Client: The target is acylphosphatase from Collinsella: MTPQTCVDEILSAGSTEDIIRVHVLFCGPVQGVGFRWNMQSFAEEAGVAGWVKNLPDGATVEAELEGTRIAVAQLIARMDAHYEQFDAWFPSRFEVGSWREVSLQHDTSFTVRR

The starting antibody Fv, numbered sequentially along each chain, is: VH: QVQLQESGPGLVKPSETLSLTCTVSGFSLSNYFNHWVRQAPGKGLEWLGVILKNGSTTYNTPFTSRLTISVDTSKNQFSLKLSSVTAADTAVYYCARMYDMIIDHWGQGTLVTVSS VL: EIVLTQSPDFQSVTPKEKVTITCRASQSVQNYLHWYQQKPDQSPKLLIKHATALESGIPSRFSGSGSGTDFTLTINSLEAEDAATYYCQQIGSAPATFGQGTKLEIK

Backbone model:
């Protein structure tokens, strides 16, 4: 699904102020392009906790994002907007392979996992 | 051990083509973005271009008509050709690798002098 | 093209002093700004990645700060081996660009 479809689905699933945690798979040219570093930076600015890591397939980034529904959705939208600028420099857009709500872990920071 | 090593002629005549090869070891060339950067004597660093693992290239604007970067993954090599050189192209030429938008390893550099 | 302007161009410094080098981008580079050290007749060496993260094996007296357009490299207690030229570099927008360099000499 497109990032915008993922954002719309997350927002429609409940109240914007709910504290949620989502598991997300990001697909495309997402490894080796600073994706995990950008997500950590944007998550810290948005108050989203959790983690992000590269999967061994070389093509997928896995994350868990915990925060308000609006903050989680806006983080994904911001990642999409960021990678629009790379279409001219490095032609890369990501898609969302899957997302689902998962149990809260009460994380207080956002980390890049190995 | 990650290593990059530039090789090629140290002297090139004006109007000819400067040709350099970067040989890599300790990593798979196809998993990284590979750059050429140069430095004129006593001057700063100047980015020339990058080659992606799919063979796509991006060149710095002043070089788009003269520069070719290519890759040979079977030899763990990528190459630079700069046509129609002048004395202004005299520099130390570095190859470098990039991951996560960070150039983290550089070759030791090779001086190329353009002189008649 | 994003122009990176470093300050100062040159500084003569005494060991143990704090040194601050600035890098200003002509437009936002977000956190795609890196710092390199280059000693005479050597290739550049990565010090700071993504504006603030210290590269493995680099002494903790080096630190980076800033985001967007204004960035700082700090050496908190200068050692004689830190005499070098320092470059900021952006790679967030094509073409990649470097600052003009800051040369540090030991008094």
């Amino acid at each position: 699904m497109t990032p915008q479809t993922c954002v719309d689905e997350i927002l429609s699933a409940g109240s914007t102020e709910d504290i949620i945690r989502v598991h997300v798979l990001f697909c495309g040219p997402v490894q080796g392009v600073g994706f995990r570093w950008n997500m950590q930076s944007f998550a810290e600015e948005a108050g989203v906790a959790g983690w992000v890591k590269n999967l061994p397939d070389g093509a997928t980034v896995e994350a868990e994002l915990e925060g308000t529904r609006i903050a989680v959705a806006q983080l994904i939208a911001r990642m999409d907007a960021h990678y629009e600028q790379f279409d001219a420099w490095f032609p890369s857009r990501f898609e969302v392979g899957s997302w689902r709500e998962v149990s809260l872990q009460h994380d207080t920071s956002f980390t890049v996992r190995r | 051990q990650v290593q990059l090593q530039e090789s090629g002629p140290g002297l090139v005549k004006p109007s000819e083509t400067l040709s350099l090869t970067c040989t890599v070891s300790g990593f798979s060339l196809s998993n990284y973005f590979n750059h050429w950067v140069r430095q004129a004597p006593g001057k700063g660093l100047e980015w020339l271009g990058v080659i992606l693992k799919n063979g796509s290239t991006t060149y710095n604007t002043p070089f788009t008509s003269r520069l070719t970067i290519s890759v040979d993954t079977s030899k763990n090599q990528f190459s630079l050709k700069l046509s129609s050189v002048t004395a202004a192209d005299t520099a130390v030429y570095y190859c470098a690798r990039m991951y996560d938008m960070i150039i983290d390893h550089w070759g030791q550099g090779t001086l190329v002098t353009v002189s008649s | 093209e994003i122009v990176l302007t470093q300050s100062p161009d040159f500084q003569s410094v005494t060991p143990k002093e704090k040194v601050t080098i600035t890098c200003r981008a002509s437009q936002s580079v977000q956190n795609y700004l890196h710092w390199y050290q280059q000693k005479p007749d050597q290739s550049p060496k990565l010090l700071i990645k993504h504006a603030t993260a210290l590269e493995s094996g680099i002494p903790s007296r080096f630190s980076g700060s800033g985001s967007g357009t204004d960035f700082t490299l700090t050496i908190n207690s200068l050692e004689a081996e830190d005499a070098a030229t320092y470059y900021c570099q952006q790679i967030g927008s094509a073409p990649a660009t470097f600052g003009q360099g800051t040369k540090l000499e030991i008094k």

Consultant: All structures and binding changes here are computed predictions, not laboratory measurements.

Client: What does heavy Asp100Ser do?

Consultant: It ranks worse, with no reliable pose. The CDR-H3 aspartate hydrogen-bonds to the backbone of target Gly32 and Gly34, lies against Trp37 and forms a salt bridge with Arg36. Serine probably lacks the reach and charge to maintain that network.

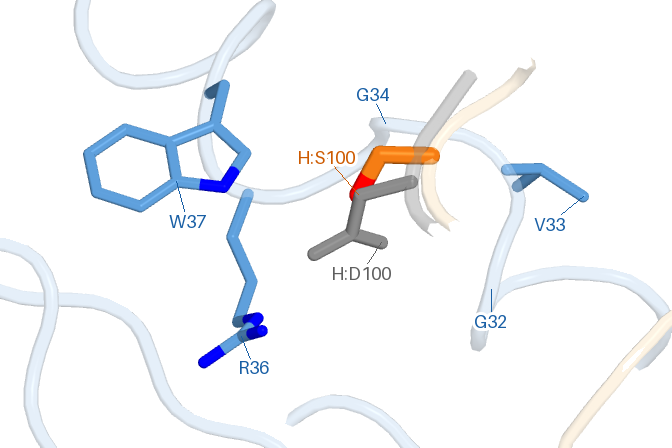
Heavy Asp100Ser near target Gly32, Gly34 and Arg36, with the old side chain gray, the new orange and target residues blue. Only one of the repeated predictions is pictured each time, with dashes for its possible hydrogen bonds; some don't hold up in repeat predictions, and the text doesn't count them.

Client: And heavy Leu52Val?

Consultant: The ranking is essentially unchanged, so leucine stays. It has no consistent target contact from CDR-H2, and valine only grazes target Trp89.

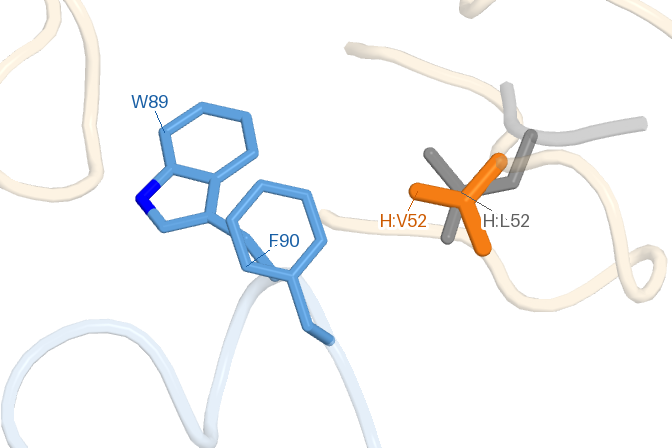
Heavy Leu52Val beside target Trp89 and Phe90.

Client: What about light Tyr32Phe?

Consultant: It scores about level with the parent sequence and is not kept. The CDR-L1 tyrosine hydrogen-bonds to target Asn38 and His82 and rests against His82 and Phe86. Phenylalanine simply leans on Asn38, suggesting the hydroxyl is dispensable.

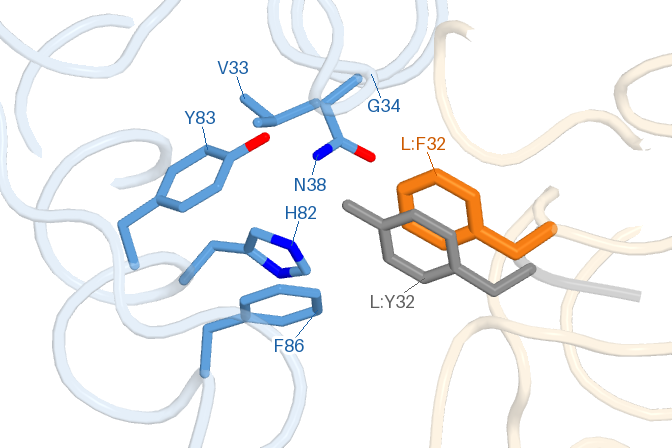
Light Tyr32Phe among target Asn38, His82 and Phe86.

Client: Heavy Thr58Ile + heavy Asp100Trp + light Ile91Met?

Consultant: The calculation strongly disfavors this mutant and cannot place it reliably. Heavy Thr58 has no stable contact to lose, while light Ile91 touches target Trp89. Bulky tryptophan may disrupt the aspartate's polar network, but its effect is not isolated.

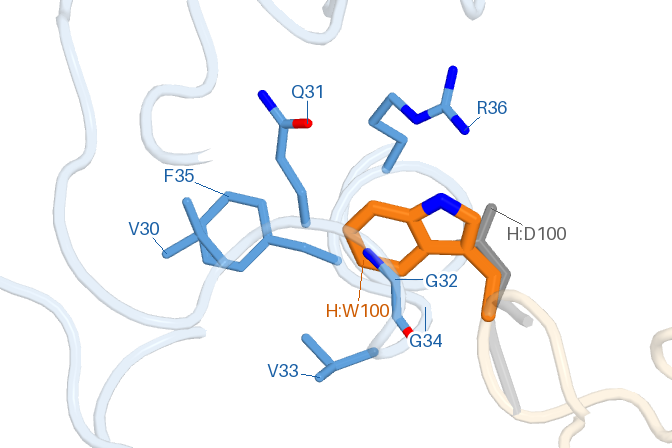
Heavy Asp100Trp overlaid on the parent pose, near target Gly32, Gly34 and Arg36.

Client: How does heavy Leu52Tyr + heavy Asp100Thr + heavy Met101Leu fare?

Consultant: It ranks far worse, and its pose is uncertain. It replaces both the aspartate and the methionine that sits against target Val33, Phe86 and Trp89, so polar and hydrophobic contacts may suffer together.

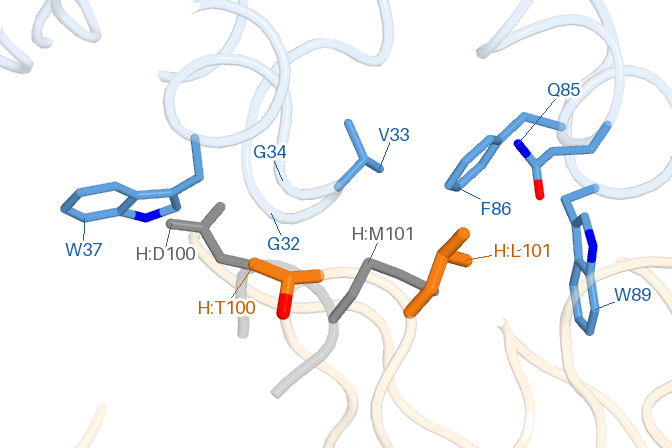
Heavy Asp100Thr + heavy Met101Leu with target Val33, Gly34, Phe86 and Trp89.

Client: Heavy Tyr99Thr + light Tyr32Met + light His50Ile?

Consultant: This scores far below the parent sequence, without a dependable pose. Originally, heavy Tyr99 meets target Gly32, light Tyr32 meets target His82 and Phe86, and light His50 meets target Trp37. Removing these rings together plausibly sacrifices too much contact surface.

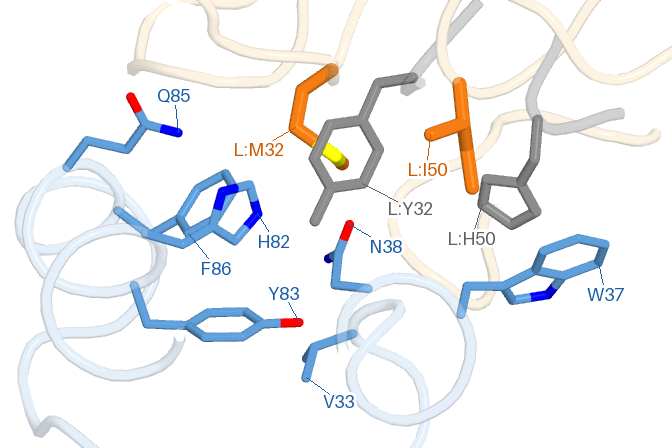
Light Tyr32Met + light His50Ile near target Trp37, His82 and Phe86.

Client: What about heavy Asp100Gly + light Gln30His?

Consultant: The pair is predicted to impair binding, and its placement is unresolved. Glycine cannot form the salt bridge to target Arg36, and the glutamine's hydrogen bond to target His82 may also go.

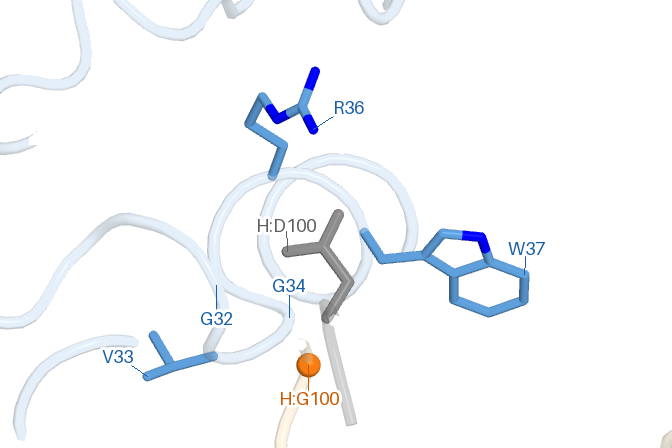
Heavy Asp100Gly beside target Gly34, Arg36 and Trp37.

Client: Light Asn31Asp + light Ile91Asn?

Consultant: It ranks much lower, with no trustworthy pose. Light Asn31 only brushes target Asn38, whereas light Ile91 lies against target Trp89. A polar amide may suit that ring poorly, though the added charge could also matter.

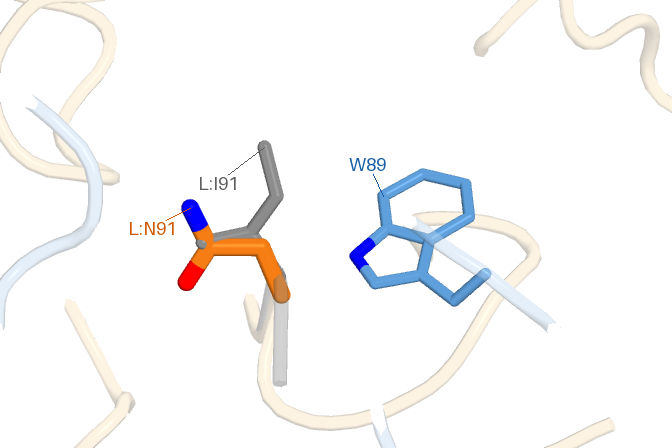
Light Ile91Asn overlaid on the parent pose beside target Trp89.

Client: And heavy Thr58Leu + light Tyr32Ile + light Gly92Phe?

Consultant: It roughly ties, so the starting design remains the parent sequence. Isoleucine keeps contact with target Phe86 but loses the tyrosine's hydrogen bonds. Leucine reaches target Trp89, and phenylalanine covers target His82 and Phe86. Gains and losses may cancel.

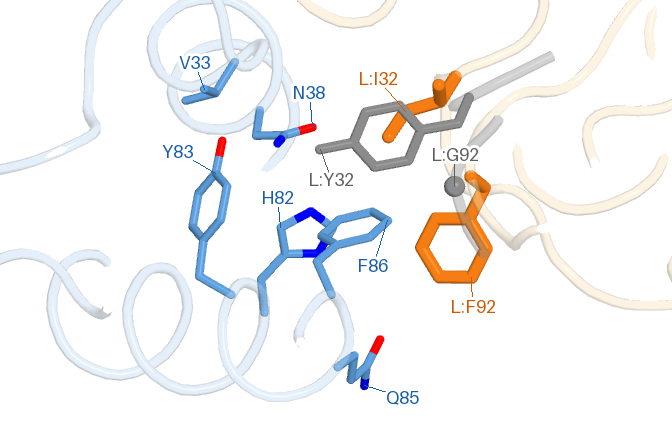
Light Tyr32Ile + light Gly92Phe with target Asn38, His82 and Phe86.

Client: Heavy Met101Phe + light Gln30Glu + light Ala53Thr?

Consultant: This mutant ranks better and becomes the parent sequence. Phenylalanine keeps methionine's contacts with target Val33, Phe86 and Trp89 and adds Phe90, so a ring may suit this aromatic patch, although no mutation is isolated. Light Glu30 hydrogen-bonds to target Gln85 instead of His82. Light positions 50 and 53 lose target Trp37, and heavy Asp100 loses its salt bridge.

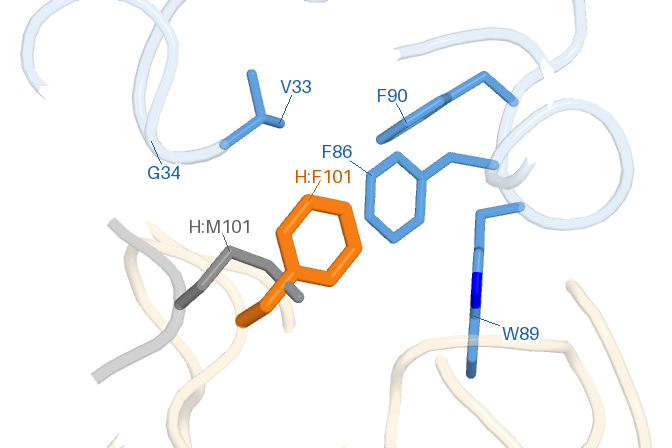
Heavy Met101Phe among target Val33, Phe86, Trp89 and Phe90.

Client: What does heavy Lys53Arg + heavy Ser56Gly do?

Consultant: The calculation favors it, and both mutations carry forward. Arginine retains lysine's hydrogen bond to the target Gln31 backbone, while glycine gives up a faint touch on target Pro91. The benefit may be indirect: heavy Thr58, Met98 and Tyr99 gain contacts with target Trp89, Phe90 and Gly32, respectively, although heavy Val50, heavy Phe101 and light Ile91 ease away from Trp89.

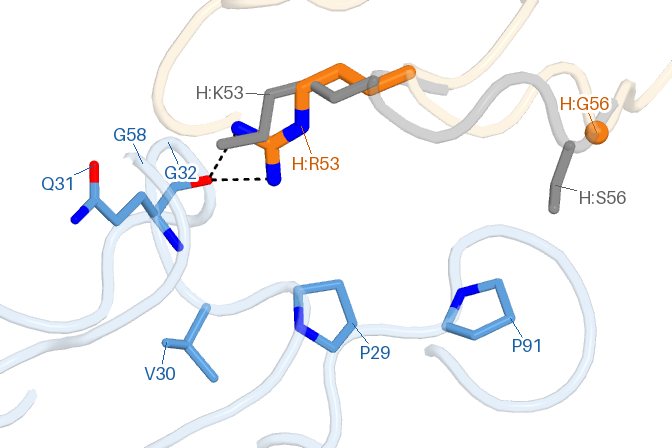
Heavy Lys53Arg + heavy Ser56Gly near target Gln31 and Pro91.

Client: Heavy Asp100Ile + light Gly92His?

Consultant: It scores far below the new parent sequence and has no reliable pose. Isoleucine's side chain cannot reproduce the aspartate's hydrogen bonds to target Trp37 and the Val33 and Gly34 backbone. Histidine also adds bulk where glycine skims target Gln85, Phe86 and Trp89.

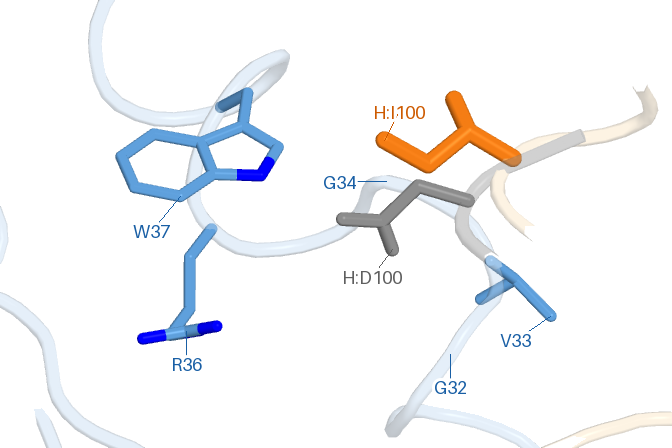
Heavy Asp100Ile beside target Val33, Gly34 and Trp37.

Client: How about heavy Phe33Tyr + light Ala94Pro?

Consultant: That ranks far worse. Tyrosine preserves the contacts with target Val33 and Phe90, and proline keeps target Trp89 while adding Ala88. However, heavy Leu52 and Met98 lose target Phe90, and heavy Thr58 loses target Trp89, suggesting a shifted fit.

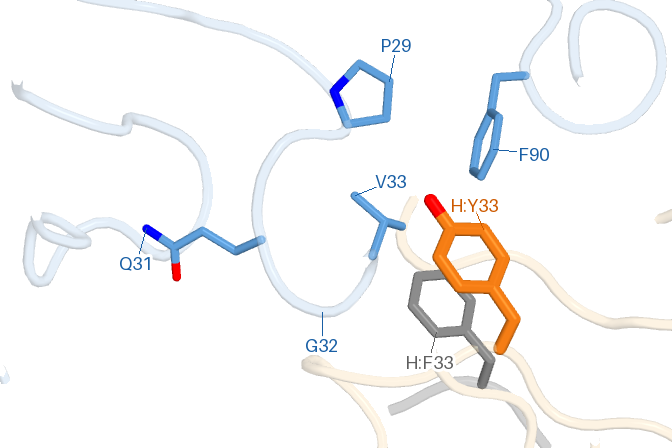
Heavy Phe33Tyr with target Val33 and Phe90.

Client: And light Ala94Pro alone?

Consultant: It too is strongly disfavored, so proline could account for the previous result. It again touches target Ala88 and Trp89, while heavy Thr58 and Met98 lose their packing and heavy Asp100 loses its hydrogen bond to target Trp37. Proline's rigidity may reshape CDR-L3 and disturb the neighboring heavy chain.

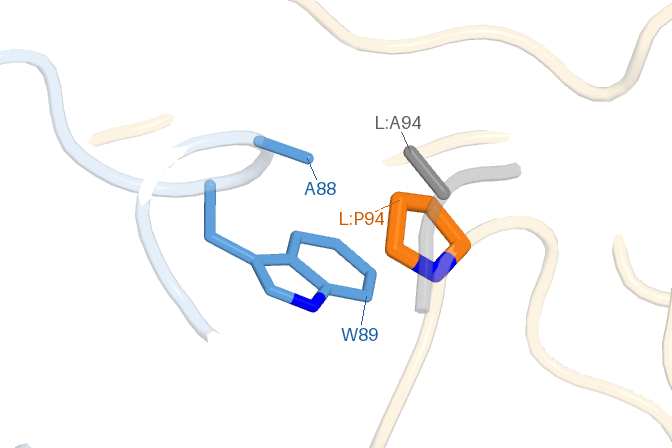
Light Ala94Pro beside target Ala88 and Trp89.

Client: Heavy Phe33Met + heavy Arg53Phe + light Ser93Leu?

Consultant: Predicted binding is greatly impaired. Methionine keeps target Phe90 but loses Val33, and phenylalanine trades arginine's hydrogen bond to target Gln31 for contact with Phe90. Leucine reaches target Gln85, apparently without compensating. Which mutation matters most is unclear.

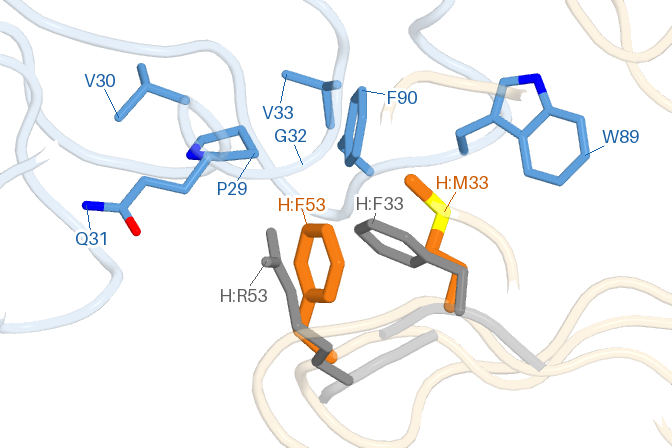
Heavy Phe33Met + heavy Arg53Phe near target Gln31, Val33 and Phe90.

Client: What about heavy Arg53Gln + light Ile91Ala?

Consultant: It ranks much lower, with an uncertain pose. Glutamine may not reach the target Gln31 backbone as lysine and arginine do. Light Ile91 now only grazes target Trp89, so direct contacts say little about alanine's effect.

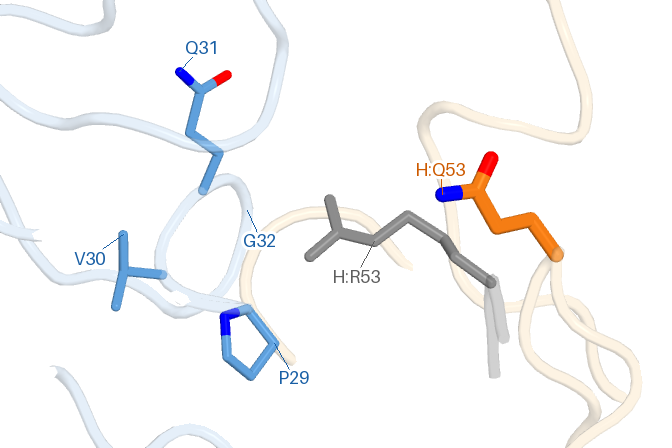
Heavy Arg53Gln overlaid on the parent pose near target Gln31 and Gly32.

Client: Light Ala96Leu?

Consultant: It is predicted to improve binding and joins the parent sequence. Alanine makes no consistent contact, whereas leucine reaches target Trp89, and heavy Phe101 regains that ring too. The larger hydrophobic side chain probably fills space beside the tryptophan.

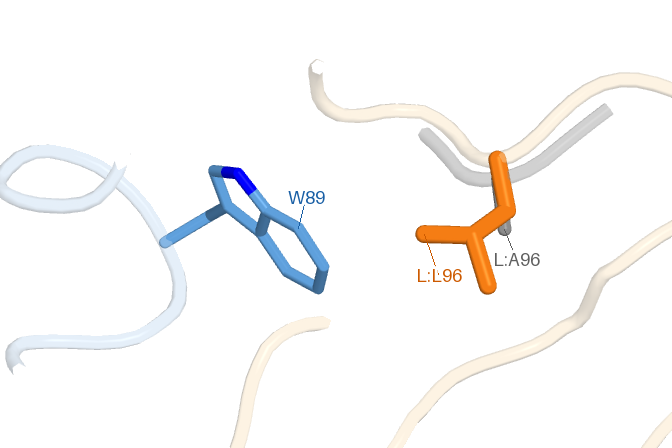
Light Ala96Leu beside target Trp89.

Client: And light Asn31Arg + light Gly92Phe + light Leu96Val?

Consultant: This scores above the parent sequence and is kept. Arginine brushes target Ser41, phenylalanine rests on target Gln85, and valine maintains the contact with target Trp89. Light His50 regains target Trp37, while heavy Asp100 and light Glu30 lose hydrogen bonds to target Trp37 and Gln85, respectively. Added packing may outweigh those losses, but the contributions cannot be separated.

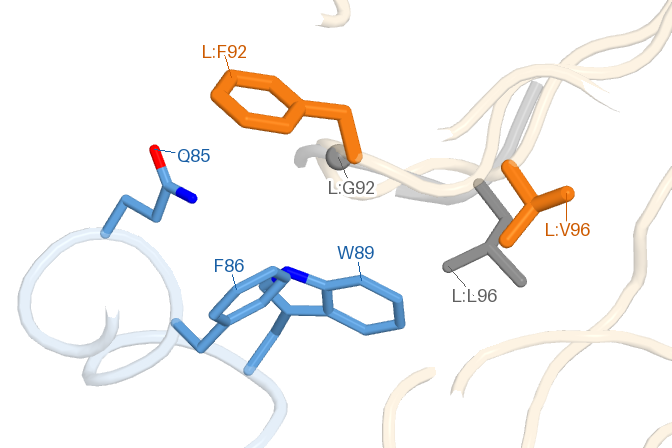
Light Gly92Phe + light Leu96Val with target Gln85, Phe86 and Trp89.

Client: Which design ranks highest overall?

Consultant: That last mutant, which ranks far above the start. It carries heavy Lys53Arg + Ser56Gly + Met101Phe and light Gln30Glu + Asn31Arg + Ala53Thr + Gly92Phe + Ala96Val: VH: QVQLQESGPGLVKPSETLSLTCTVSGFSLSNYFNHWVRQAPGKGLEWLGVILRNGGTTYNTPFTSRLTISVDTSKNQFSLKLSSVTAADTAVYYCARMYDFIIDHWGQGTLVTVSS VL: EIVLTQSPDFQSVTPKEKVTITCRASQSVERYLHWYQQKPDQSPKLLIKHATTLESGIPSRFSGSGSGTDFTLTINSLEAEDAATYYCQQIFSAPVTFGQGTKLEIK

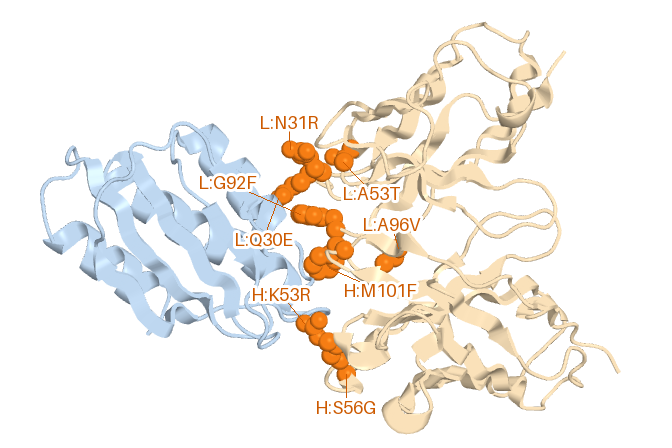
The final complex, with the target pale blue, the binder pale orange and side chains that differ from the start as orange spheres.

Client: So what does this target want from a binder?

Consultant: The predictions favor a polar anchor beside a hydrophobic cluster. The anchor is heavy Asp100, a short acidic residue that, in the final model, hydrogen-bonds to the target backbone from Gly32 to Gly34 and pairs with Arg36. Heavy Tyr99 and a long basic side chain at heavy 53 engage the same loop.

Around target Phe86, Trp89 and Phe90, the favored designs have aromatic rings at heavy 33 and 101 and leucine or valine at light 96, where leucine provides the only isolated gain. Light 32 tolerates tyrosine or phenylalanine, and light 92 accommodates phenylalanine against target Gln85.

The predictions argue against replacing heavy Asp100 or putting proline at light 94. Replacing heavy Phe33, Arg53 or Tyr99, or light His50 or Ile91, also looks risky, though that evidence comes only from combined mutations.